# Side-chain replacements in an antibody Fv modelled against Gly d 2.02

A glycine, its backbone unshielded by any side chain, sits in a loop between strands of Gly d 2.02, a group 2 allergen of the mite Glycyphagus domesticus. This loop and its surroundings form the site targeted here by an antibody Fv. All structures and outcomes are computed predictions, and none has been tested experimentally.

Target sequence: GKMKFKDCGKGEVTELDITDCSGDFCVIHRGKPLTLEAKFAANQDTTKATIKVLAKVAGTPIQVPGLETDGCKFVKCPIKKGDPIDFKYTTTVPAILPKVKAEVTAELVGDHGVLACGRFGRQVE

Starting design: VH: QVQLVQSGAEVKKPGASVKVSCKASGYTFTKYAIHWVRQAPGQGLEWIGYIYAEFGYTYYNQKFKNRVTMTRDTSTSTAYMELSRLRSEDTAVYYCARIRTTDNDLPSAFAIWGQGTTLTVSS VL: DIQMTQSPSSLSASVGDRVTITCKASQSLYFDGINYLNWYQQKPGKAPKLLIYAASTLQSGVPSRFSGSGSGTDFTLTISPVQAEDFATYYCQQLYYAPATFGAGTKLELK

Computed backbone of the complex, before any changes:
């Protein structure tokens, strides 16, 4: 469902939707699929879109296996400034993750800088 | 005061194993990961991996994945790193380290270090 | 893995000099307003000591003659003026993406 998130860009993201989540915080379940959907208008012309994710648990970066970094697999590239983008990314929550609260920051980066950025919290179960 | 105190120097033969301890004091041990870093003589620093003290979750540098095991004992606030099938190139000083902060909004670094444990692997 | 390239490998200086050491990452360390780049000092027989985190923030107790600058992939540690106790080896390090990686080190020697 729709989630609150902290903007870390310049307000590009208008909606964040995450499977089985709503509000300020989200419980994700190890071994289950998770779909993240972010809606924004493109702020630049760009030939590429790179996905960058940083997840932290108690100040320490945590590896999330299987993350795709080529955003052009999920949106049509090249992107033209003003294009409405519906970025949709599906992954399986790794079973090995600890049962802790994590903060995830995700960026999409184009040729001329950040296309979109959001930060949101998770409880892993 | 926050301290990490490591076990003493070790001399081992090739093919053996070593287990280095890192005893924490002055903070809540279960709140932090413990990282391990080594330094061969005359060489730079090489990250080995970390363990989260509360859950025992580990992540290893792939270079060491098949030979390293990290554990901890929360009752004694002690982290352990075991390296198996030792080779002469494993001769190094082994450090444990703790991050500066657990606040996910703040940048982090290795602010607290153990004194180091010298491992010599020779025939 | 993020490779960290440090230069020079060594340099000689006198007390009072201004010294610069560079560090280049194989990919950007800038994320969400933070540069995930740290600097450490190490003296023979001692553990590394944190000097600077987030590229430019001094760790508590570190003298202001140490400064860090740069962003993205290119970073600089500056020591000005060099003091007698500053002759040591300096390492840059990224703590952004596992495995954490260090530069090969820069040895600062008395001329």

Numbering is sequential along each chain. Binder residues always carry the prefix VH or VL, and unprefixed residues belong to the target. Initially, VH surrounds the loop containing G59, while VL covers the strands around L54 and T105. Each trial modifies the best design so far, called the parent sequence, and is compared with it.

## Trial 1: VH Y57->L and VH I99->H

This pair underperforms in silico and is discarded. In the parent sequence, VH Y57 in CDR-H2 rests against P98, and VH I99 in CDR-H3 against G59. The variant cannot be placed reliably on the target, so its contacts are unknown and neither replacement can be singled out.

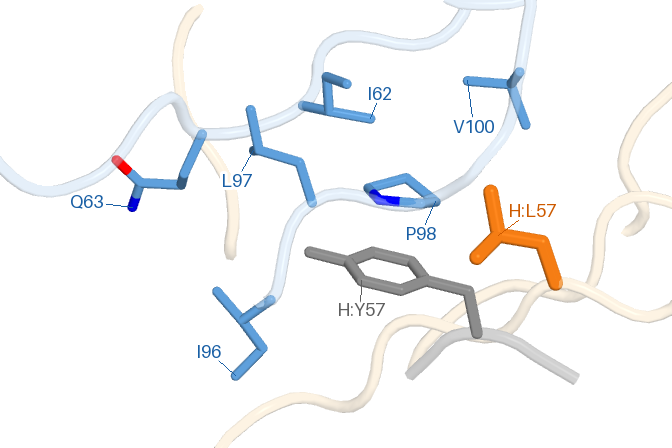
VH Y57->L is shown near target I62, P98 and V100, with the old side chain gray, the new one orange and target residues blue. Here and below, any dashes link polar atoms that lie close in one sampled model; only those that persist from model to model count as bonds in the text.

## Trial 2: VH I99->Q

Glutamine underperforms in silico, so isoleucine stays. The nonpolar contact with G59 gives way to hydrogen bonds with T60 and the A58 backbone. Neighbours gain some contacts and lose others, including that of VH T102 with A58. The new bonds may not repay the cost of removing water from an amide.

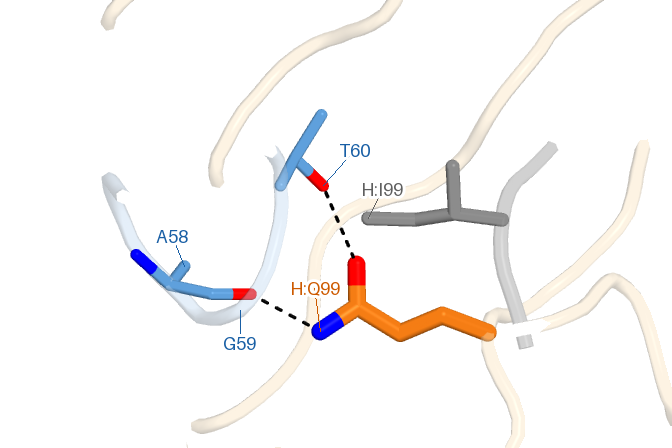
VH I99->Q is shown with target A58, G59 and T60.

## Trial 3: VL F31->Q and VL Y36->E

These CDR-L1 replacements underperform in silico and are dropped. The VL F31 ring spans K52, V53, L54, T105 and E107, whereas glutamine reaches only L54 and T105. VL E36 forms a salt bridge with K56 but gives up tyrosine's hydrogen bond and its packing against L54 and K56. The charge pair apparently cannot make up for the lost aromatic cover of the strands.

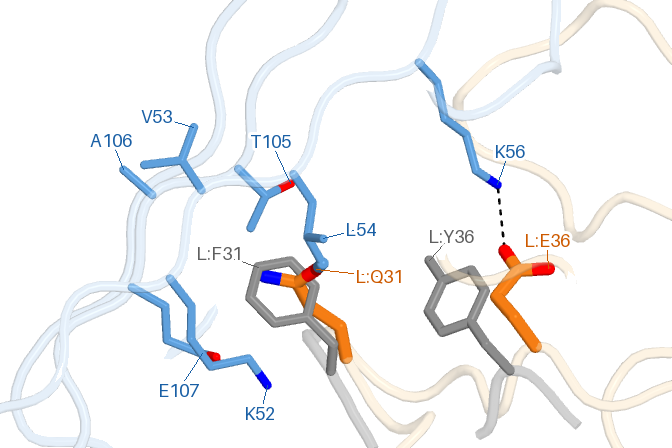
VL F31->Q and VL Y36->E appear with target L54, K56, T105 and E107.

## Trial 4: VH A33->F

Phenylalanine outperforms alanine in silico by a large margin and enters the parent sequence. Alanine at this CDR-H1 position touches only T60, while the ring also reaches V57, A58 and I62. It probably fills a nonpolar space beside the target loop, outweighing the loss of a hydrogen bond between the VH L106 backbone and K56.

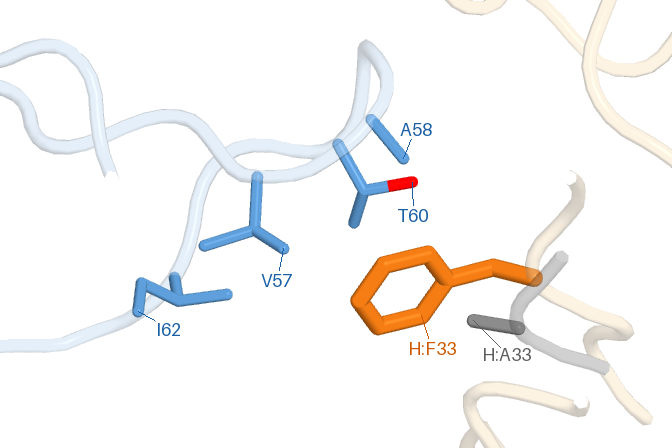
VH A33->F is shown with target V57, A58, T60 and I62.

## Trial 5: VH N104->D and VL Y97->G

The variant matches the parent sequence in silico and is not adopted. In CDR-H3, aspartate keeps most of asparagine's contacts but loses the side-chain hydrogen bond to the K56 backbone. In CDR-L3, both tyrosine and glycine only graze the target. Elsewhere, VH D105 gains a salt bridge with R119 and VL Y96 loses contact with L54, so small changes may cancel.

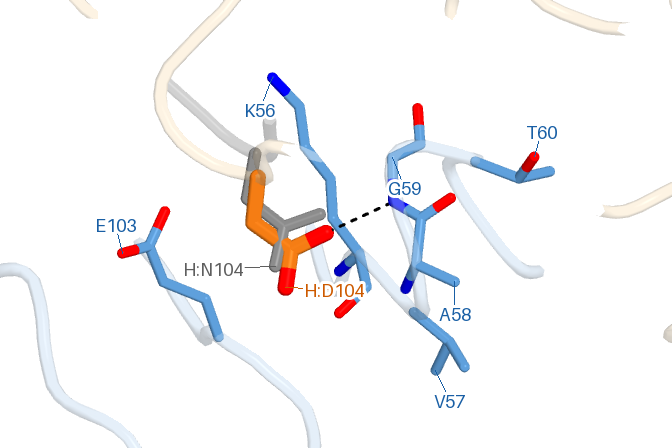
VH N104->D appears with target K56, A58, G59 and E103.

## Trial 6: VH T101->S and VL Y36->R

Together these slightly outperform the parent sequence in silico, and both are kept. Serine in CDR-H3, like threonine, merely brushes A58 and G59. Arginine preserves contact with L54 but exchanges a hydrogen bond to K56 for a normally unfavorable approach of positive charges. The gain may be indirect, since VH S108 now hydrogen-bonds to K56 and the G59 backbone, and the VH L106 backbone regains its bond to K56.

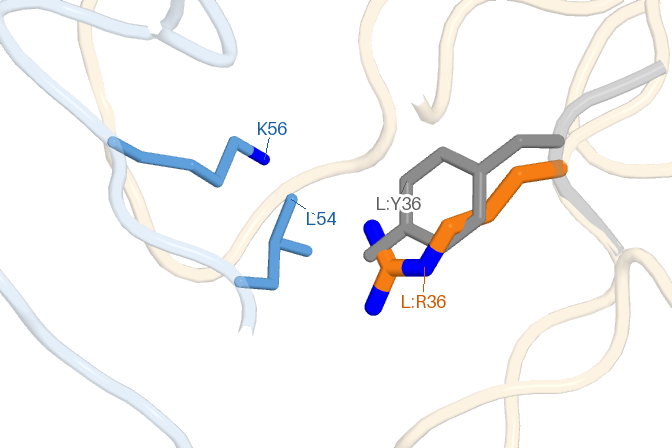
VL Y36->R is shown with target L54 and K56.

## Trial 7: VH Y50->F

Removing this CDR-H2 hydroxyl makes little difference in silico, and tyrosine stays. Either ring lies against T60, suggesting that the hydroxyl adds little in this background. The bond between VH S108 and K56 disappears without evident cost.

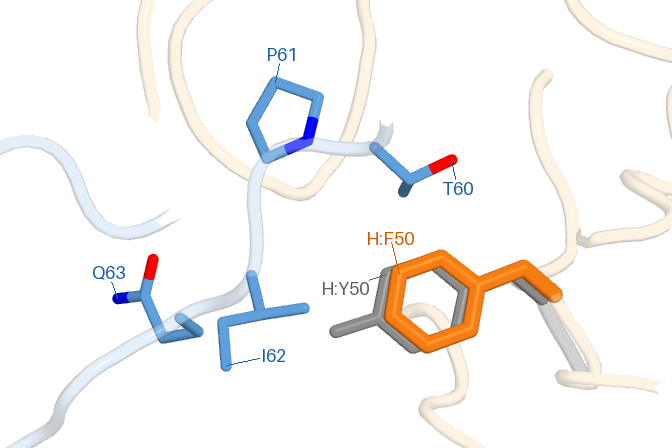
VH Y50->F appears with target T60, P61, I62 and Q63.

## Trial 8: VH T102->P and VH N104->D

This CDR-H3 pair underperforms in silico and is set aside. Proline retains the A58 contact and backbone hydrogen bond with G59, while aspartate retains asparagine's contacts and adds V57. These contacts do not explain the decline. Elsewhere, VL R36 leaves L54 and VH S108 loses its bond to K56, although the latter loss is tolerated in trial 7.

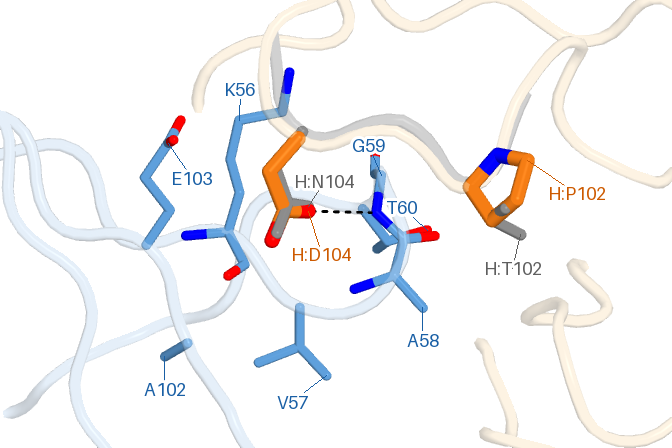
VH T102->P and VH N104->D are shown with target K56, V57, A58, G59 and E103.

## Trial 9: VH Y52->F and VH T102->I

The result in silico is level with the parent sequence, which stands. Phenylalanine in CDR-H2 covers V57, A58 and V100 as tyrosine does. Isoleucine keeps the A58 contact and the G59 hydrogen bond, which uses only backbone atoms. VH N104 loses its bond to the A58 backbone without apparent penalty.

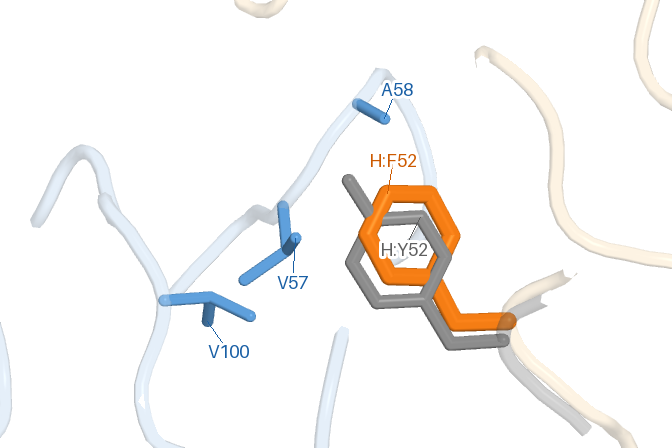
VH Y52->F appears with target V57, A58 and V100.

## Trial 10: VH F55->I

Isoleucine outperforms phenylalanine in silico and is carried forward. Both side chains meet V100 from CDR-H2, and the only change elsewhere is the loss of the VH S108 bond to K56. A smaller, branched group may fit this target loop more comfortably, but the contacts do not establish why.

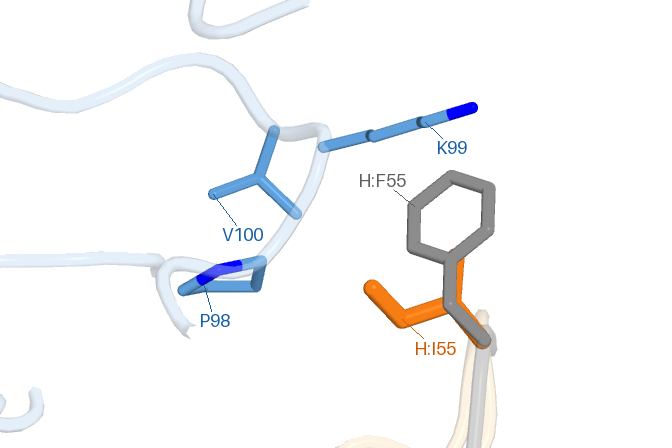
VH F55->I is shown with target P98, K99 and V100.

## Trial 11: VL Y96->L and VL A98->P

By a slight margin, this CDR-L3 pair outperforms the parent sequence in silico and is adopted. Leucine preserves tyrosine's contact with L54. Proline trades alanine's backbone hydrogen bond to Q63 for packing along P61, I62 and Q63. In addition, VL L95 reaches P61, VL Y97 reaches L54, and VH Y50 bonds to the Q63 backbone. Proline may steady the binder loop, although the pairing prevents separate credit.

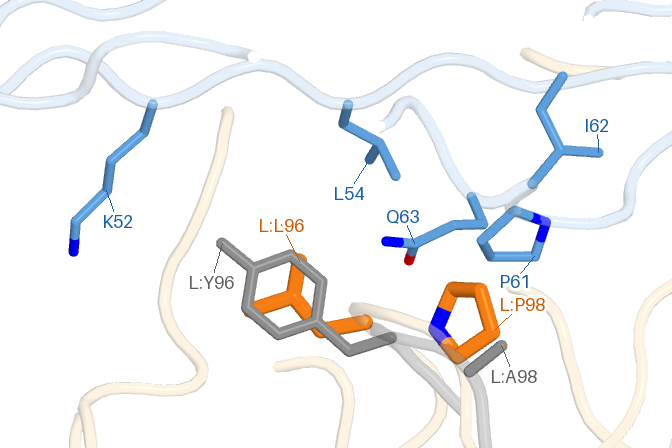
VL Y96->L and VL A98->P appear with target L54, P61, I62 and Q63.

## Trial 12: VH Y52->F and VH T102->I

Repeated on the updated parent sequence, this pair is again neutral in silico and is not kept. The ring still meets V57, A58 and V100, and isoleucine preserves threonine's contacts with A58 and G59. Neither hydroxyl seems necessary, nor does the contact of VL R36 with L54, which lapses.

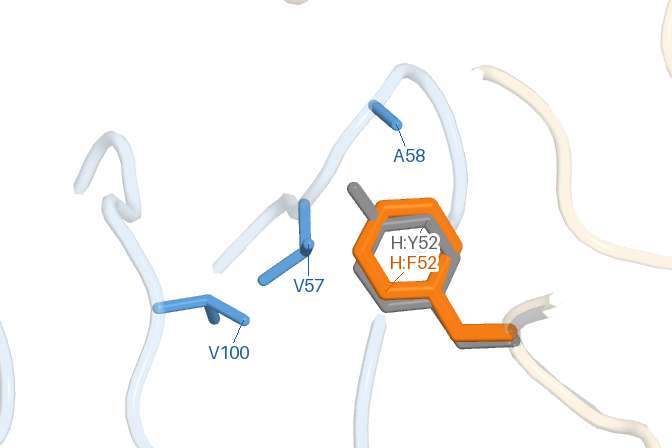
VH Y52->F is shown with target V57, A58 and V100.

## Trial 13: VH F33->T and VL D32->V

The combination underperforms in silico and is discarded. Threonine touches and hydrogen-bonds to T60 but lacks the ring's reach to V57, A58 and I62, and VH Y50 loses its hold on I62 and Q63. Valine in CDR-L1 adds packing against C8 and E107 but forfeits the R119 salt bridge. Trial 4 suggests that losing the ring is costly, though the lost charge may also contribute.

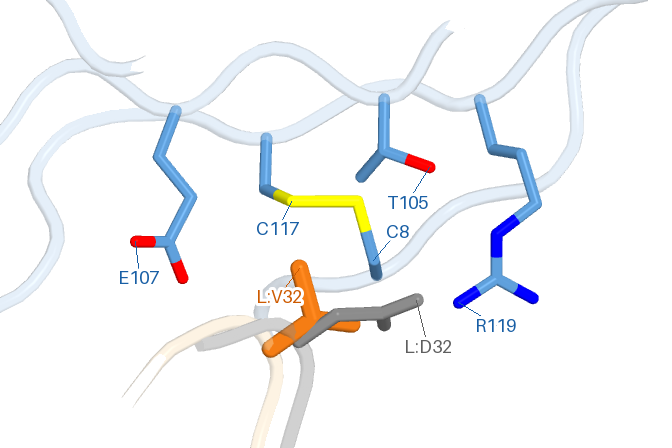
VL D32->V appears with target C8, T105, E107 and R119.

## Trial 14: VH Y52->F and VL R36->Y

No clear change emerges in silico, and the parent sequence remains. VH F52 keeps the same partners, while VL Y36 restores packing and a hydrogen bond with K56. Meanwhile, VH F33 loses A58 and I62, possibly offsetting that gain. The tie cautions against crediting arginine alone for trial 6.

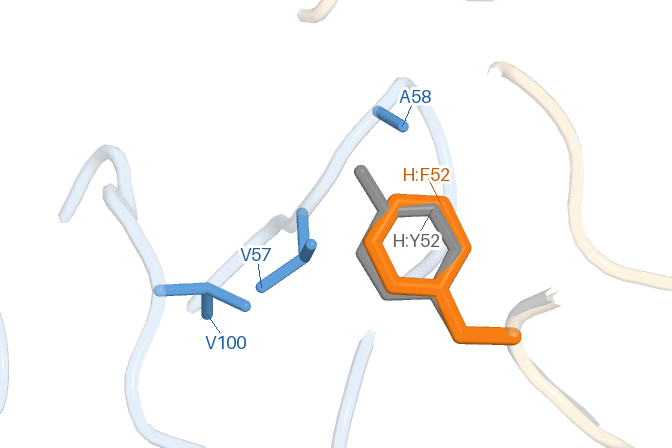
VH Y52->F is drawn beside target V57, A58 and V100.

## Trial 15: VL P98->T

Threonine performs on a par with proline in silico and is not adopted. It only skims P61, I62 and Q63, where proline sits closely, and VH Y50 loses its bond to Q63. Proline's close packing therefore appears dispensable.

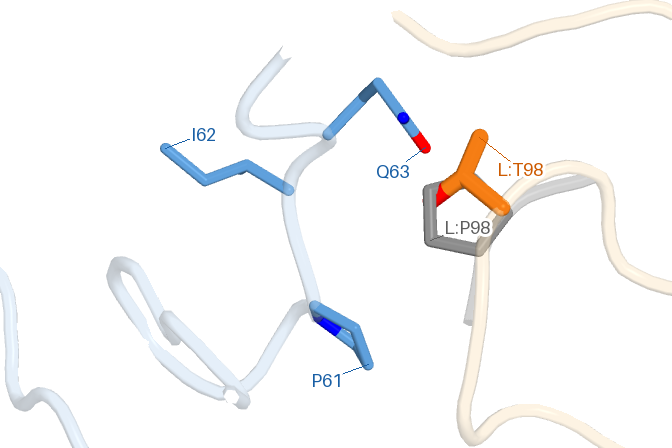
VL P98->T is shown with target P61, I62 and Q63.

## Trial 16: VL P98->E

Glutamate underperforms in silico, so proline stays. It loses P61 but contacts I62 and Q63 and bonds to the Q63 backbone. At the same time, VH Y50 loses I62 and Q63, and VH Y59 loses Q63. Since threonine is tolerated, the likely problem is a long, charged side chain disturbing the neighbouring VH contacts.

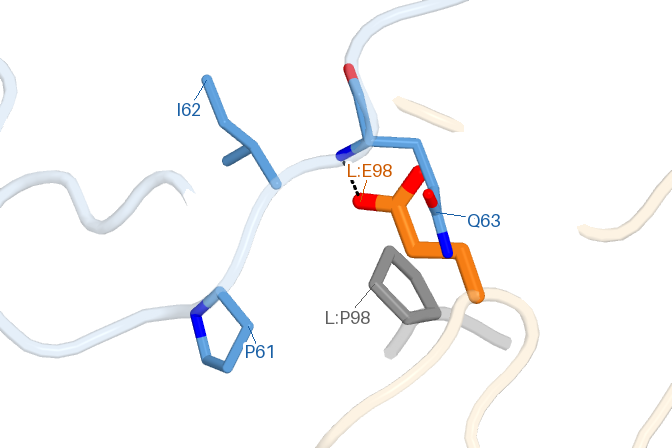
VL P98->E appears with target P61, I62 and Q63.

## Trial 17: VH T102->I

On its own, this replacement ties with the parent sequence in silico and is not retained. The A58 contact and G59 backbone bond persist, supporting a mainly backbone role for the position. VH Y50 loses its Q63 bond, so that loss alone probably does not explain trial 16.

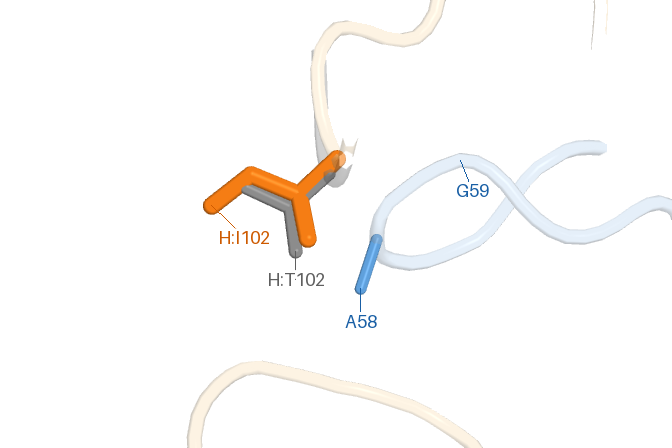
VH T102->I is shown with target A58 and G59.

## Trial 18: VH Y59->N

Performance in silico is essentially unchanged, and tyrosine remains. The CDR-H2 ring leans on Q63, which asparagine scarcely reaches, and the VH Y50 bond to Q63 again disappears. These contacts seem to contribute little.

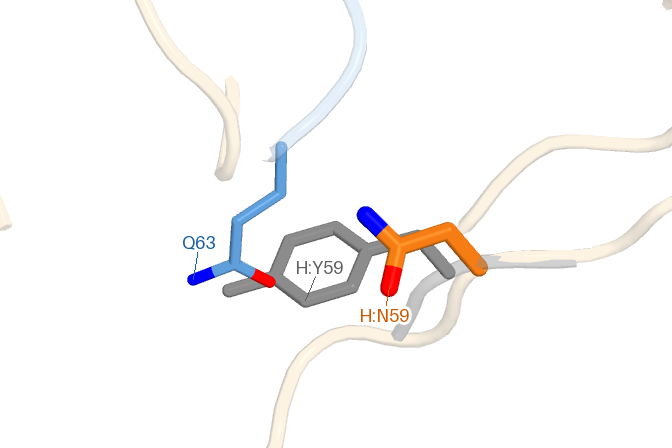
VH Y59->N appears with target Q63.

## Trial 19: VH I99->V and VH T102->P

This pair holds even in silico and leaves the parent sequence in place. The shorter valine largely withdraws from G59, while proline keeps the A58 contact and G59 bond, and VH N104 gains contacts with V57. Both replacements of trial 8 are thus tolerated in other pairings, so that decline may depend on their combination or background.

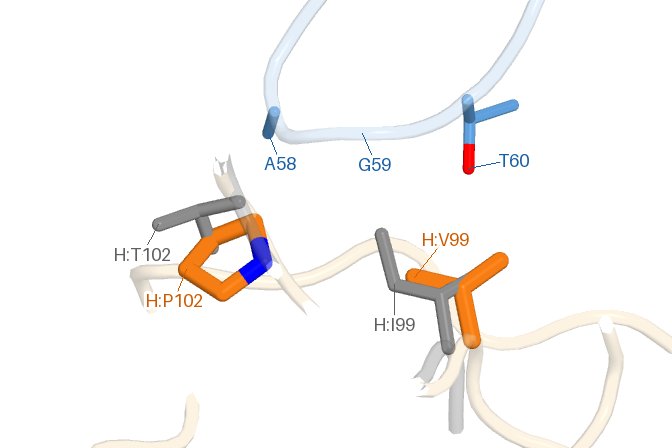
VH I99->V and VH T102->P are shown with target A58, G59 and T60.

## The resulting design and what the predictions favor

The best design is the product of trial 11, which far outperforms the start in silico and has a confidently predicted interface. It carries VH A33->F, VH F55->I, VH T101->S, VL Y36->R, VL Y96->L and VL A98->P.

Final design: VH: QVQLVQSGAEVKKPGASVKVSCKASGYTFTKYFIHWVRQAPGQGLEWIGYIYAEIGYTYYNQKFKNRVTMTRDTSTSTAYMELSRLRSEDTAVYYCARIRSTDNDLPSAFAIWGQGTTLTVSS VL: DIQMTQSPSSLSASVGDRVTITCKASQSLYFDGINRLNWYQQKPGKAPKLLIYAASTLQSGVPSRFSGSGSGTDFTLTISPVQAEDFATYYCQQLLYPPATFGAGTKLELK

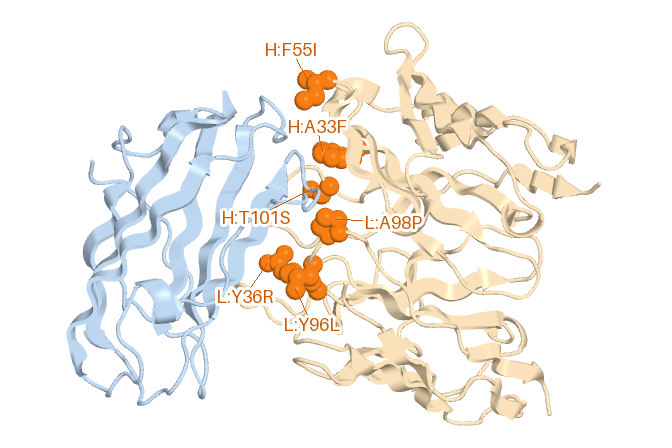
The final complex is shown with the target pale blue, the binder pale orange and side chains that differ from the start as orange spheres.

The predictions chiefly favor nonpolar cover for the target segment from V57 to I62. Phenylalanine at VH 33 has the strongest support, followed by isoleucine at VH 55 against nearby V100. The rings at VH 50 and VH 52 serve with or without a hydroxyl. CDR-H3 holds the A58 and G59 backbone through VH N104 and the main chain of VH 102, where threonine and isoleucine do equally well.

On the strands, the favored designs keep VL F31 across L54 and its neighbours, and VL D32 opposite R119, although the evidence for both comes from paired replacements. VL 36 accommodates arginine or tyrosine, VL 98 proline or threonine, and VH 59 tyrosine or asparagine.

The predictions disfavor glutamine at VH 99, glutamate at VL 98, a small residue at VH 33, and the joint exchange of the rings at VL 31 and VL 36 for glutamine and glutamate. At this site, a new hydrogen bond or salt bridge is not expected to improve binding when it comes at the expense of well-placed nonpolar contact.